# Reshaping a minibinder against a DUF1869 protein

The surface this binder covers on its target, a bacterial DUF1869 domain-containing protein, has two parts: an exposed β-strand edge and a neighboring helix. The 76-residue minibinder pairs its own strand with that edge and lays a helix alongside.

Target sequence: MNDENKGFLLELINESNGLKAEKLFLNPKKLYIPEIAAEEIALLVSELDGKEKINDAALMVTMTNKNNGVSVDKDVDSAAELADAENAAQIVKDLINIIRGYDMDEETNICGW

Starting binder: SLKEELKEVIKEIEEVLEEKKGAKPKKKTNVHMDPEKATISDVIWVARAVIKMAKKDPDYLNALKDVKEFAKKVVN

Folding the sequences together gives this model.
């Protein structure tokens, strides 16, 4: 095993049935771009809904840093909260800020690259 | 020492939890750490990040409790 980046795993879990959709990001920096984060969340919602219709189920957004095994999750009350692009992007940004370890200035309103 | 720094961070966590004791979070947030992969430095980083979040947003108070529990196991 070497020092190569194992990536950051973004997961969306349907809390009513335990089904999930996920995507691995080797470089999470693009997820600081709100439009990209919202699109990625929307894709995971669509994948999850295709497995079993979400309806009003609570969901859980999880980000895992595969390099150090740190995982943070946040419950959302429904898919409607994630359909709001600004809300989805903010959730993703908050989770990355907790698990990333460095490289981004958490004091800036606009994410650094 | 990293353990001494983590003990100081635990005290700060306890202060934030006491200050926010009456708060009512609307969402639940959890933190999980793999003790075989996460270093003491990782725990300190995560704890400081969650402290900042929990001061602003009560939804992160449960995550702060999670970090406190893990940090106490590491220093004990």
């Amino acid at each position: 095993m070497n020092d190569e980046n194992k990536g950051f795993l973004l997961e969306l879990i349907n809390e009513s049935n335990g089904l999930k959709a996920e995507k691995l990001f080797l470089n999470p920096k693009k997820l600081y771009i709100p439009e990209i984060a919202a699109e990625e969340i929307a894709l995971l919602v669509s994948e999850l809904d295709g497995k079993e219709k979400i309806n009003d189920a609570a969901l859980m957004v999880t980000m895992t840093n595969k390099n150090n095994g740190v995982s943070v999750d946040k419950d959302v009350d429904s898919a409607a909260e994630l359909a709001d692009a600004e809300n989805a992007a903010q959730i993703v940004k908050d989770l990355i800020n907790i698990i990333r370890g460095y490289d981004m200035d958490e004091e800036t309103n606009i994410c650094g690259w | 020492s990293l353990k001494e720094e983590l003990k100081e961070v635990i005290k700060e966590i306890e202060e934030v939890l006491e200050e926010k004791k009456g708060a009512k979070p609307k969402k639940k947030t959890n933190v999980h750490m793999d003790p075989e992969k996460a270093t003491i430095s990782d725990v300190i980083w995560v704890a400081r990040a969650v402290i900042k979040m929990a001061k602003k947003d009560p939804d992160y108070l449960n995550a702060l409790k999670d970090v406190k529990e893990f940090a106490k196991k590491v220093v004990n």

The target's strand runs from G69 to V76, and its helical face includes D94, N97 and I98, leading on to R100, G101 and Y102. Every binder residue discussed here is numbered 60 or lower, and every target residue 66 or higher.

Nothing here is measured in a lab: the structures are computed, and each effect is judged from a prediction of the interface. Each variant is built on the current lead, the best design so far, and compared with it.

## W45Y

The binder's W45, on its second helix, rests against target R100, G101 and Y102 and hydrogen bonds to the backbone of I98. Introducing W45Y improves predicted binding, and the variant becomes the current lead.

Tyrosine covers the same residues but bonds to the backbone of N97 instead. A smaller ring tipped with a hydroxyl may suit the end of the target's helix better.

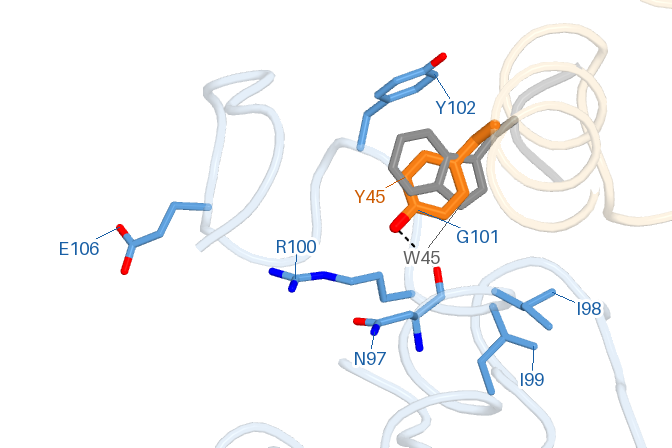
W45Y near target N97, I98, R100, G101 and Y102, with the old side chain gray, the new one orange and the target's residues blue. Dashes in these pictures mark polar contacts in a single prediction; the discussion ignores those that don't recur across predictions.

## T29I

T29, in the binder's strand, lies against target K74. With T29I, the modelled association is strongly disfavored, so threonine stays.

Isoleucine still meets K74, but binder N30 loses a backbone hydrogen bond to D73 and Y45 loses its bond to N97, although bonds form elsewhere. The extra bulk may shift how the strands sit together.

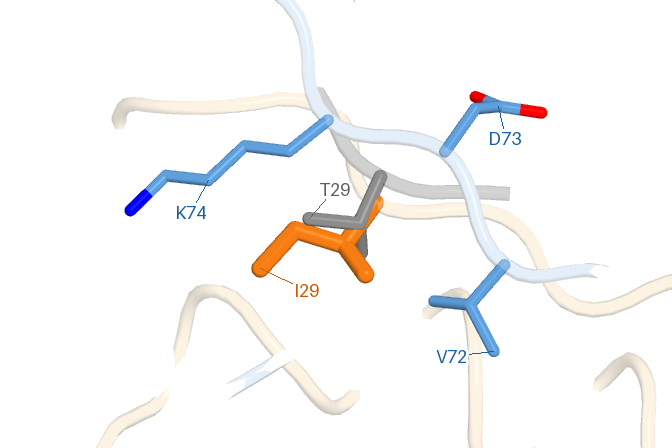
T29I beside target V72, D73 and K74.

## I44L

I44, on the second helix, only grazes target Y102. The I44L variant loses predicted strength against the lead and is dropped.

Leucine makes no consistent contact with the target. So small a change at the interface does little to explain the result.

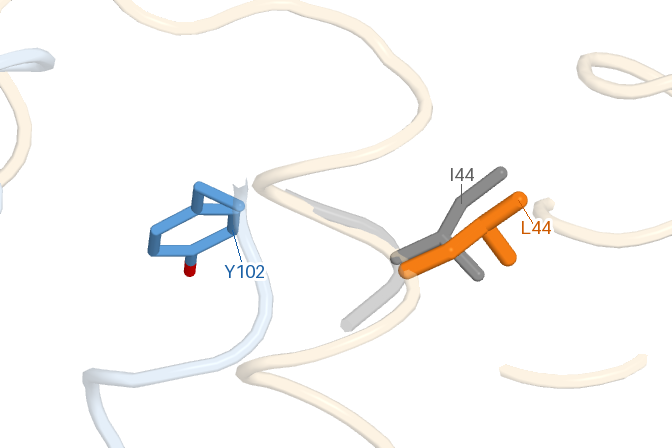
I44L and target Y102.

## D42E

D42, also on the second helix, sits against target N68. Relative to the lead, D42E weakens the computed association and is set aside.

The longer glutamate keeps that contact and adds a hydrogen bond to N68. The contacts don't account for the decline, but they show that an added bond need not help.

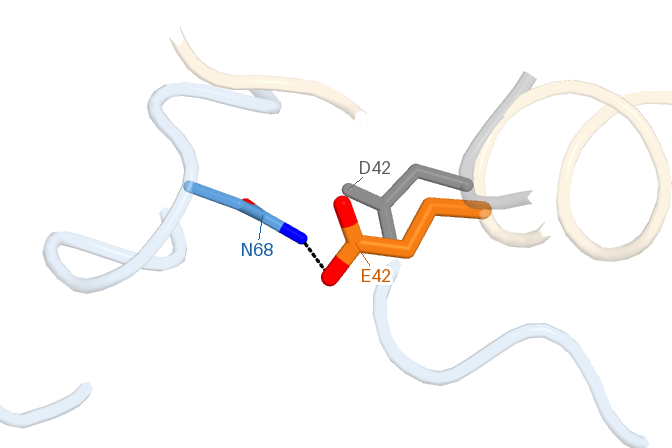
D42E next to target N68.

## H32I + V46H + Y60W

H32 pairs through its backbone with target S71, V46 touches V70, and Y60, on the binder's third helix, touches I98. Together, these substitutions impair predicted binding, and none is kept.

I32 preserves the pairing, H46 bonds to N68 and the I98 backbone, and W60 spreads across V72, K74, D94, L95 and I98. However, Y45 loses its hold on N97 and Y102. A polar histidine beside greasy V70 could be costly, though no single substitution can be blamed.

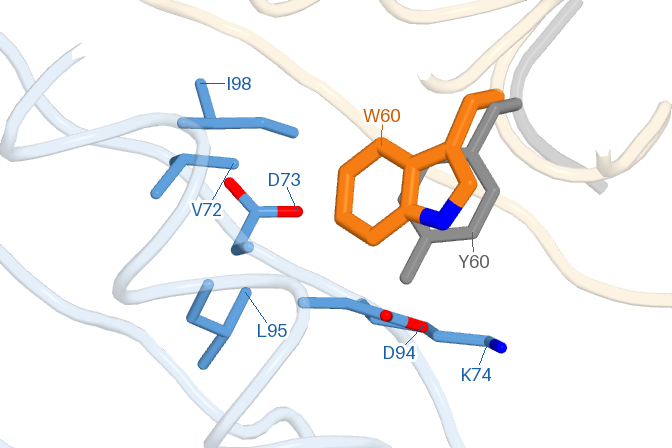
Y60W among target V72, K74, D94, L95 and I98.

## Y60F

Y60F removes just the hydroxyl from the ring that leans on target I98. The predicted association is heavily disfavored, and the lead keeps its tyrosine.

Phenylalanine touches D94 and I98, while binder T29, N30 and K37 lose contacts along the target's strand. The hydroxyl bonds to D94 in the starting design but not consistently in the lead, so a lost bond is an uncertain explanation.

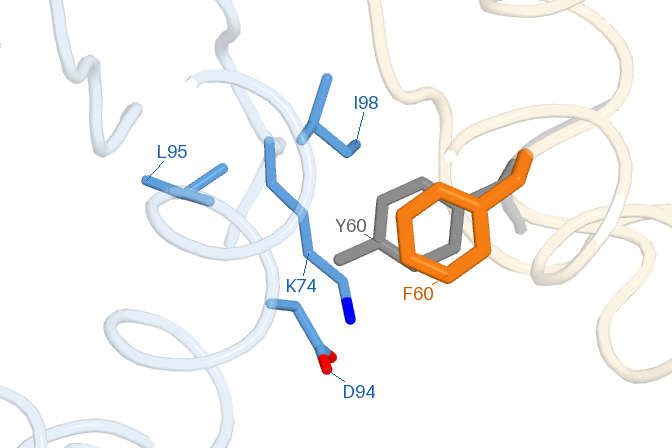
Y60F near target K74, D94, L95 and I98.

## A49I

A49, on the second helix, faces target I98. The A49I variant roughly matches the lead's modelled strength and is not adopted.

Isoleucine touches the same residue, with small gains and losses elsewhere. There seems to be room here, but little reward for filling it with hydrocarbon.

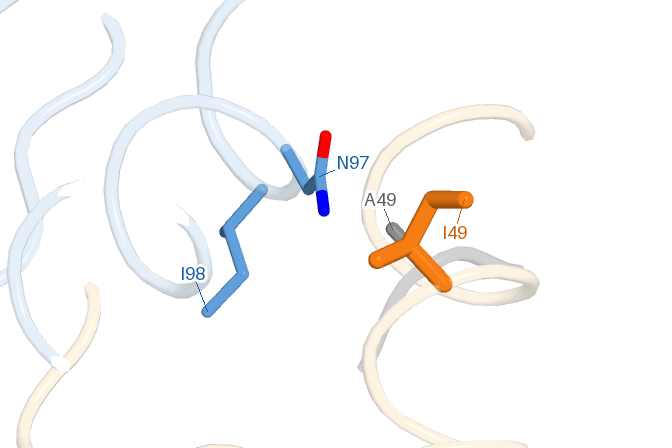
A49I beside target N97 and I98.

## K27E + Y45K + Y60I

K27, in the loop before the binder's strand, touches target K74 and forms salt bridges with D77 and E81. Y45 covers R100 to Y102, and Y60 meets I98. This combination weakens the predicted association, leaving the lead unchanged.

E27 makes backbone hydrogen bonds but brings a negative charge close to D77 and E81, while K45 and I60 hardly reach the target. Repulsion and the loss of both rings are plausible causes.

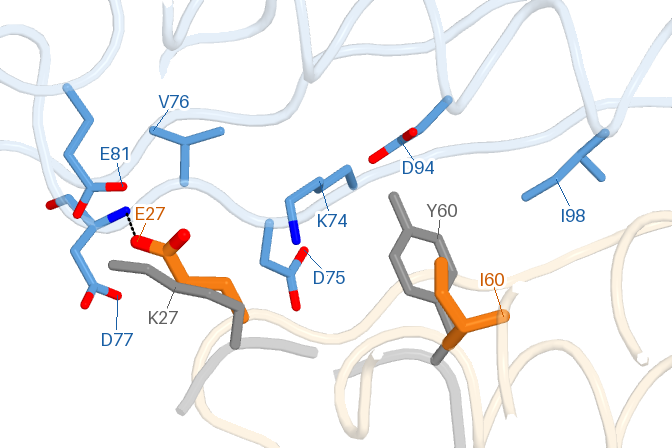
K27E and Y60I with target K74, D77, E81, D94 and I98.

## K27H + K37L + A49E

K27 again faces acidic D77 and E81, K37 lies in a loop against target N68 and G69, and A49 meets I98. These substitutions improve predicted binding, and all three enter the current lead.

H27 trades the salt bridges for a hydrogen bond to E81 and lies along K74, D75 and V76. L37 and E49 keep their predecessors' partners. Histidine's closer fit along the strand may help, but its contribution is not isolated.

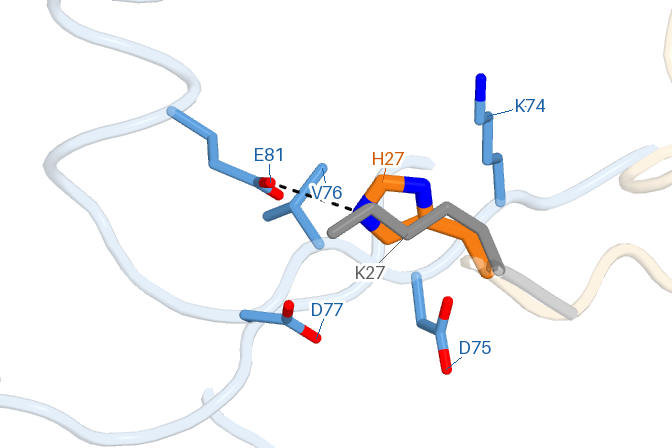
K27H alongside target K74, D75, V76, D77 and E81.

## H27Y + L37S + Y45S

H27 bonds to target E81, L37 covers N68 and G69, and Y45 now bonds to R100 as well as N97. For this variant, the computed association is far less favorable, and it is discarded.

Y27 gains contacts, bonding to both D77 and E81. But S37 retains only N68, and S45 only G101. The surface given up by the serines probably outweighs that gain.

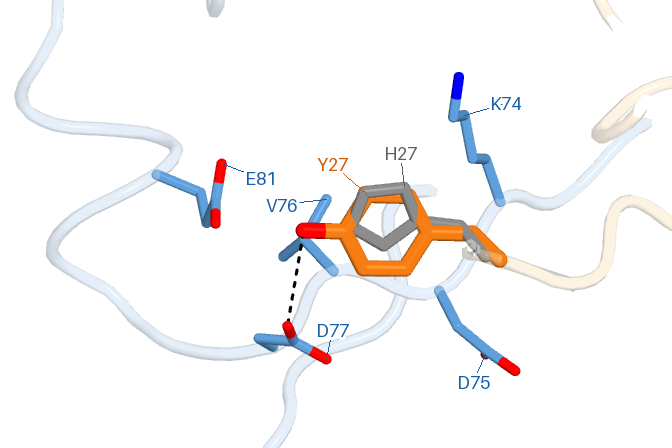
H27Y near target K74, D77 and E81.

## N30K + S41Y + Y60W

N30 grips target D73 through both backbone and side chain, S41 on the second helix skims Y102, and Y60 meets I98. The variant keeps about the same predicted strength, so the lead stands.

K30 preserves the strand pairing but loses the additional bonds to D73. Y41 settles against Y102, and W60 reaches V72, K74 and I98. Gains and losses may cancel, or each may matter little.

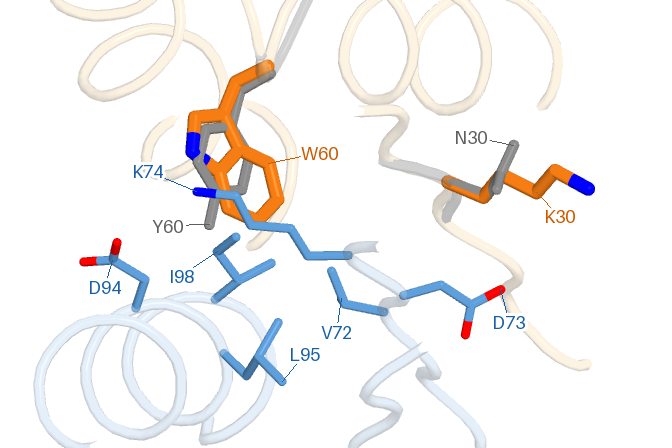
Y60W and N30K with target V72, D73, K74 and I98.

## D42F + E49D + D57Q

D42 touches target N68, E49 touches I98, and D57, in a loop, brushes K74. This set sharply weakens the modelled association and is not carried forward.

F42 still meets N68, while Q57 has no lasting contact. D49 leaves I98 and sits near the like charge of D103, and Y45 loses its hydrogen bonds. Alanine, isoleucine and glutamate all reach I98, so aspartate's short, charged side chain is a reasonable suspect.

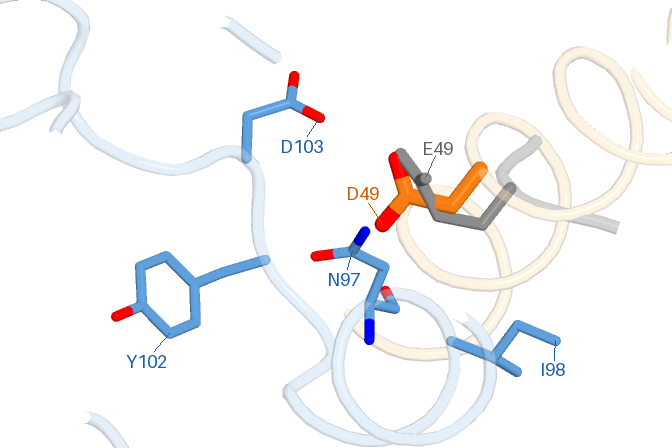
E49D near target N97, I98, Y102 and D103.

## T29Y + Y45L + R48F

T29 rests on target K74, Y45 bonds to N97 and R100, and its helix neighbor R48 just reaches Y102. The substitutions impair predicted binding, and the lead is retained.

Y29 extends to V72 and L95, but N30 loses a backbone bond to D73, as it does with T29I. L45 touches G101 and Y102 without hydrogen bonding, and F48 makes no stable contact. Either part of the interface could be responsible.

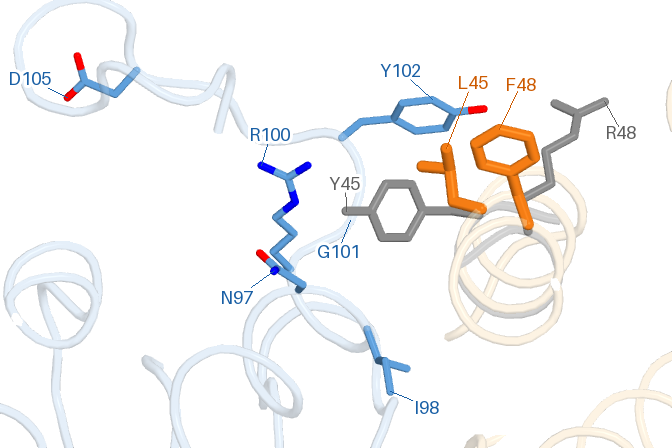
Y45L and R48F with target N97, R100, G101 and Y102.

## M33D + D34T + Y45H

M33 ends the binder's strand against target V70, D34 pairs with the G69 backbone, and Y45 covers R100 to Y102. The predicted association is strongly disfavored, and none of these is kept.

D33 and T34 make only glancing contact, and the G69 pairing disappears. H45 bonds to N97 and D105 but leaves R100 and Y102. Placing a charge beside hydrophobic V70 may loosen this end of the strand.

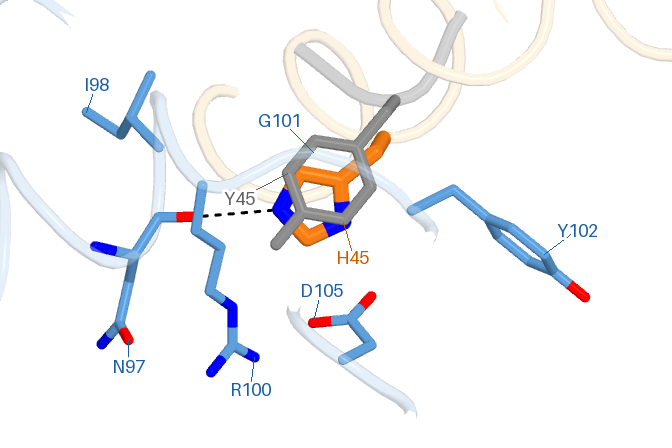
Y45H among target N97, R100, G101, Y102 and D105.

## L37K

L37 lies against target N68 and G69, and L37K restores the starting residue. The computed interaction is about as strong as the lead's, so leucine remains.

Lysine keeps those contacts and adds a bond to the K66 backbone. This suggests that the earlier gain owes more to K27H, A49E or both than to K37L.

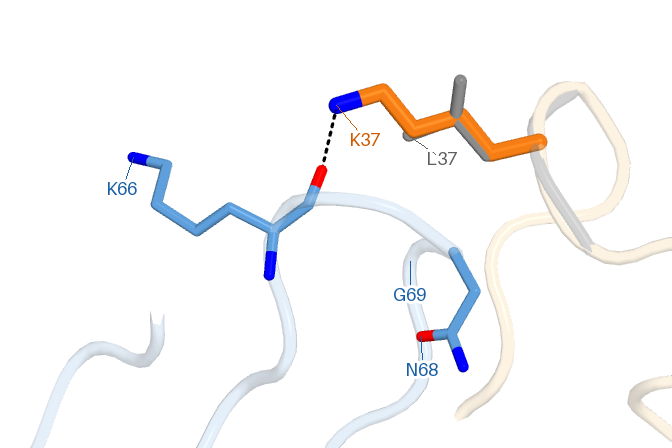
L37K beside target K66, N68 and G69.

## K28M + Y45L + Y60S

K28 pairs through its backbone with target D75, while Y45 and Y60 meet the region from N97 to Y102. These substitutions greatly weaken the predicted association and are dropped.

M28 maintains the pairing, but L45 touches only G101 and S60 loses contact altogether. Removing both rings probably leaves too little holding the target's helix.

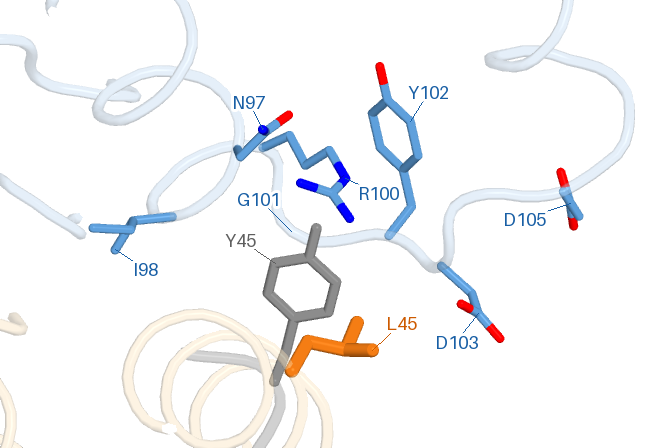
Y45L near target N97, R100, G101 and Y102.

## D34E

D34, just past the binder's strand, touches target G69 and bonds to its backbone. D34E has no clear effect on predicted binding, and aspartate stays.

Glutamate makes the same contacts, as might be expected when the hydrogen bonding comes from the main chain.

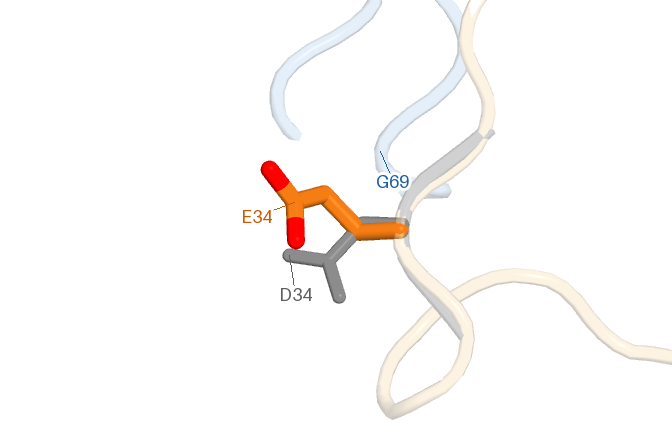
D34E next to target G69.

## The final design

The best design carries K27H + K37L + W45Y + A49E. Its modelled interface is confident, and it is predicted to bind far better than the start.

Final binder: SLKEELKEVIKEIEEVLEEKKGAKPKHKTNVHMDPELATISDVIYVAREVIKMAKKDPDYLNALKDVKEFAKKVVN

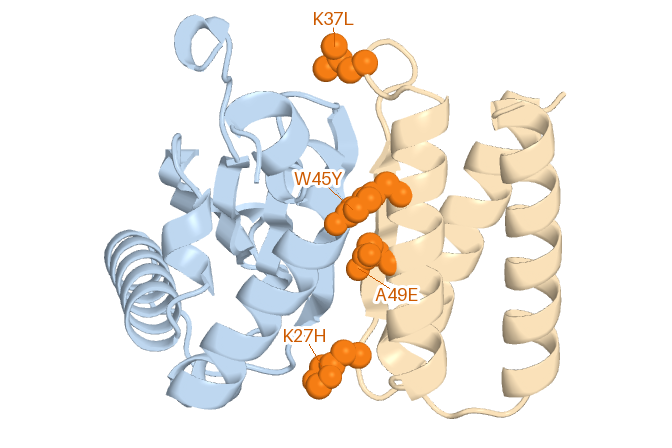
The final complex, with the target pale blue, the binder pale orange and the side chains that differ from the start as orange spheres.

## What this target wants

The predictions favor an intact strand pairing, with binder positions 28, 30, 32 and 34 bonded to the backbones of target D75, D73, S71 and G69, and A38 to N68. The pairing itself survives several side-chain swaps. Between those positions, the favored design has a small threonine at 29 and hydrophobic V31 and M33 against target V72 and V70.

At the target's helix, the predictions favor tyrosine at binder position 45, covering R100 to Y102 and bonding to N97. Tyrosine is also preferred to phenylalanine at 60, although tryptophan is tolerated in one combination. Binder E49, V50 and M53 join it around target I98, while V46 meets V70. Histidine at 27 and glutamate at 49 are supported only jointly, and 37 accepts leucine or lysine.

The changes to avoid on their own are T29I, D42E, I44L and Y60F. Combined variants also warn against acids at 27 or 33, aspartate at 49, and non-aromatic residues at 45 or 60. Added contacts alone are a poor guide, since several variants gain them and are still predicted to bind less well.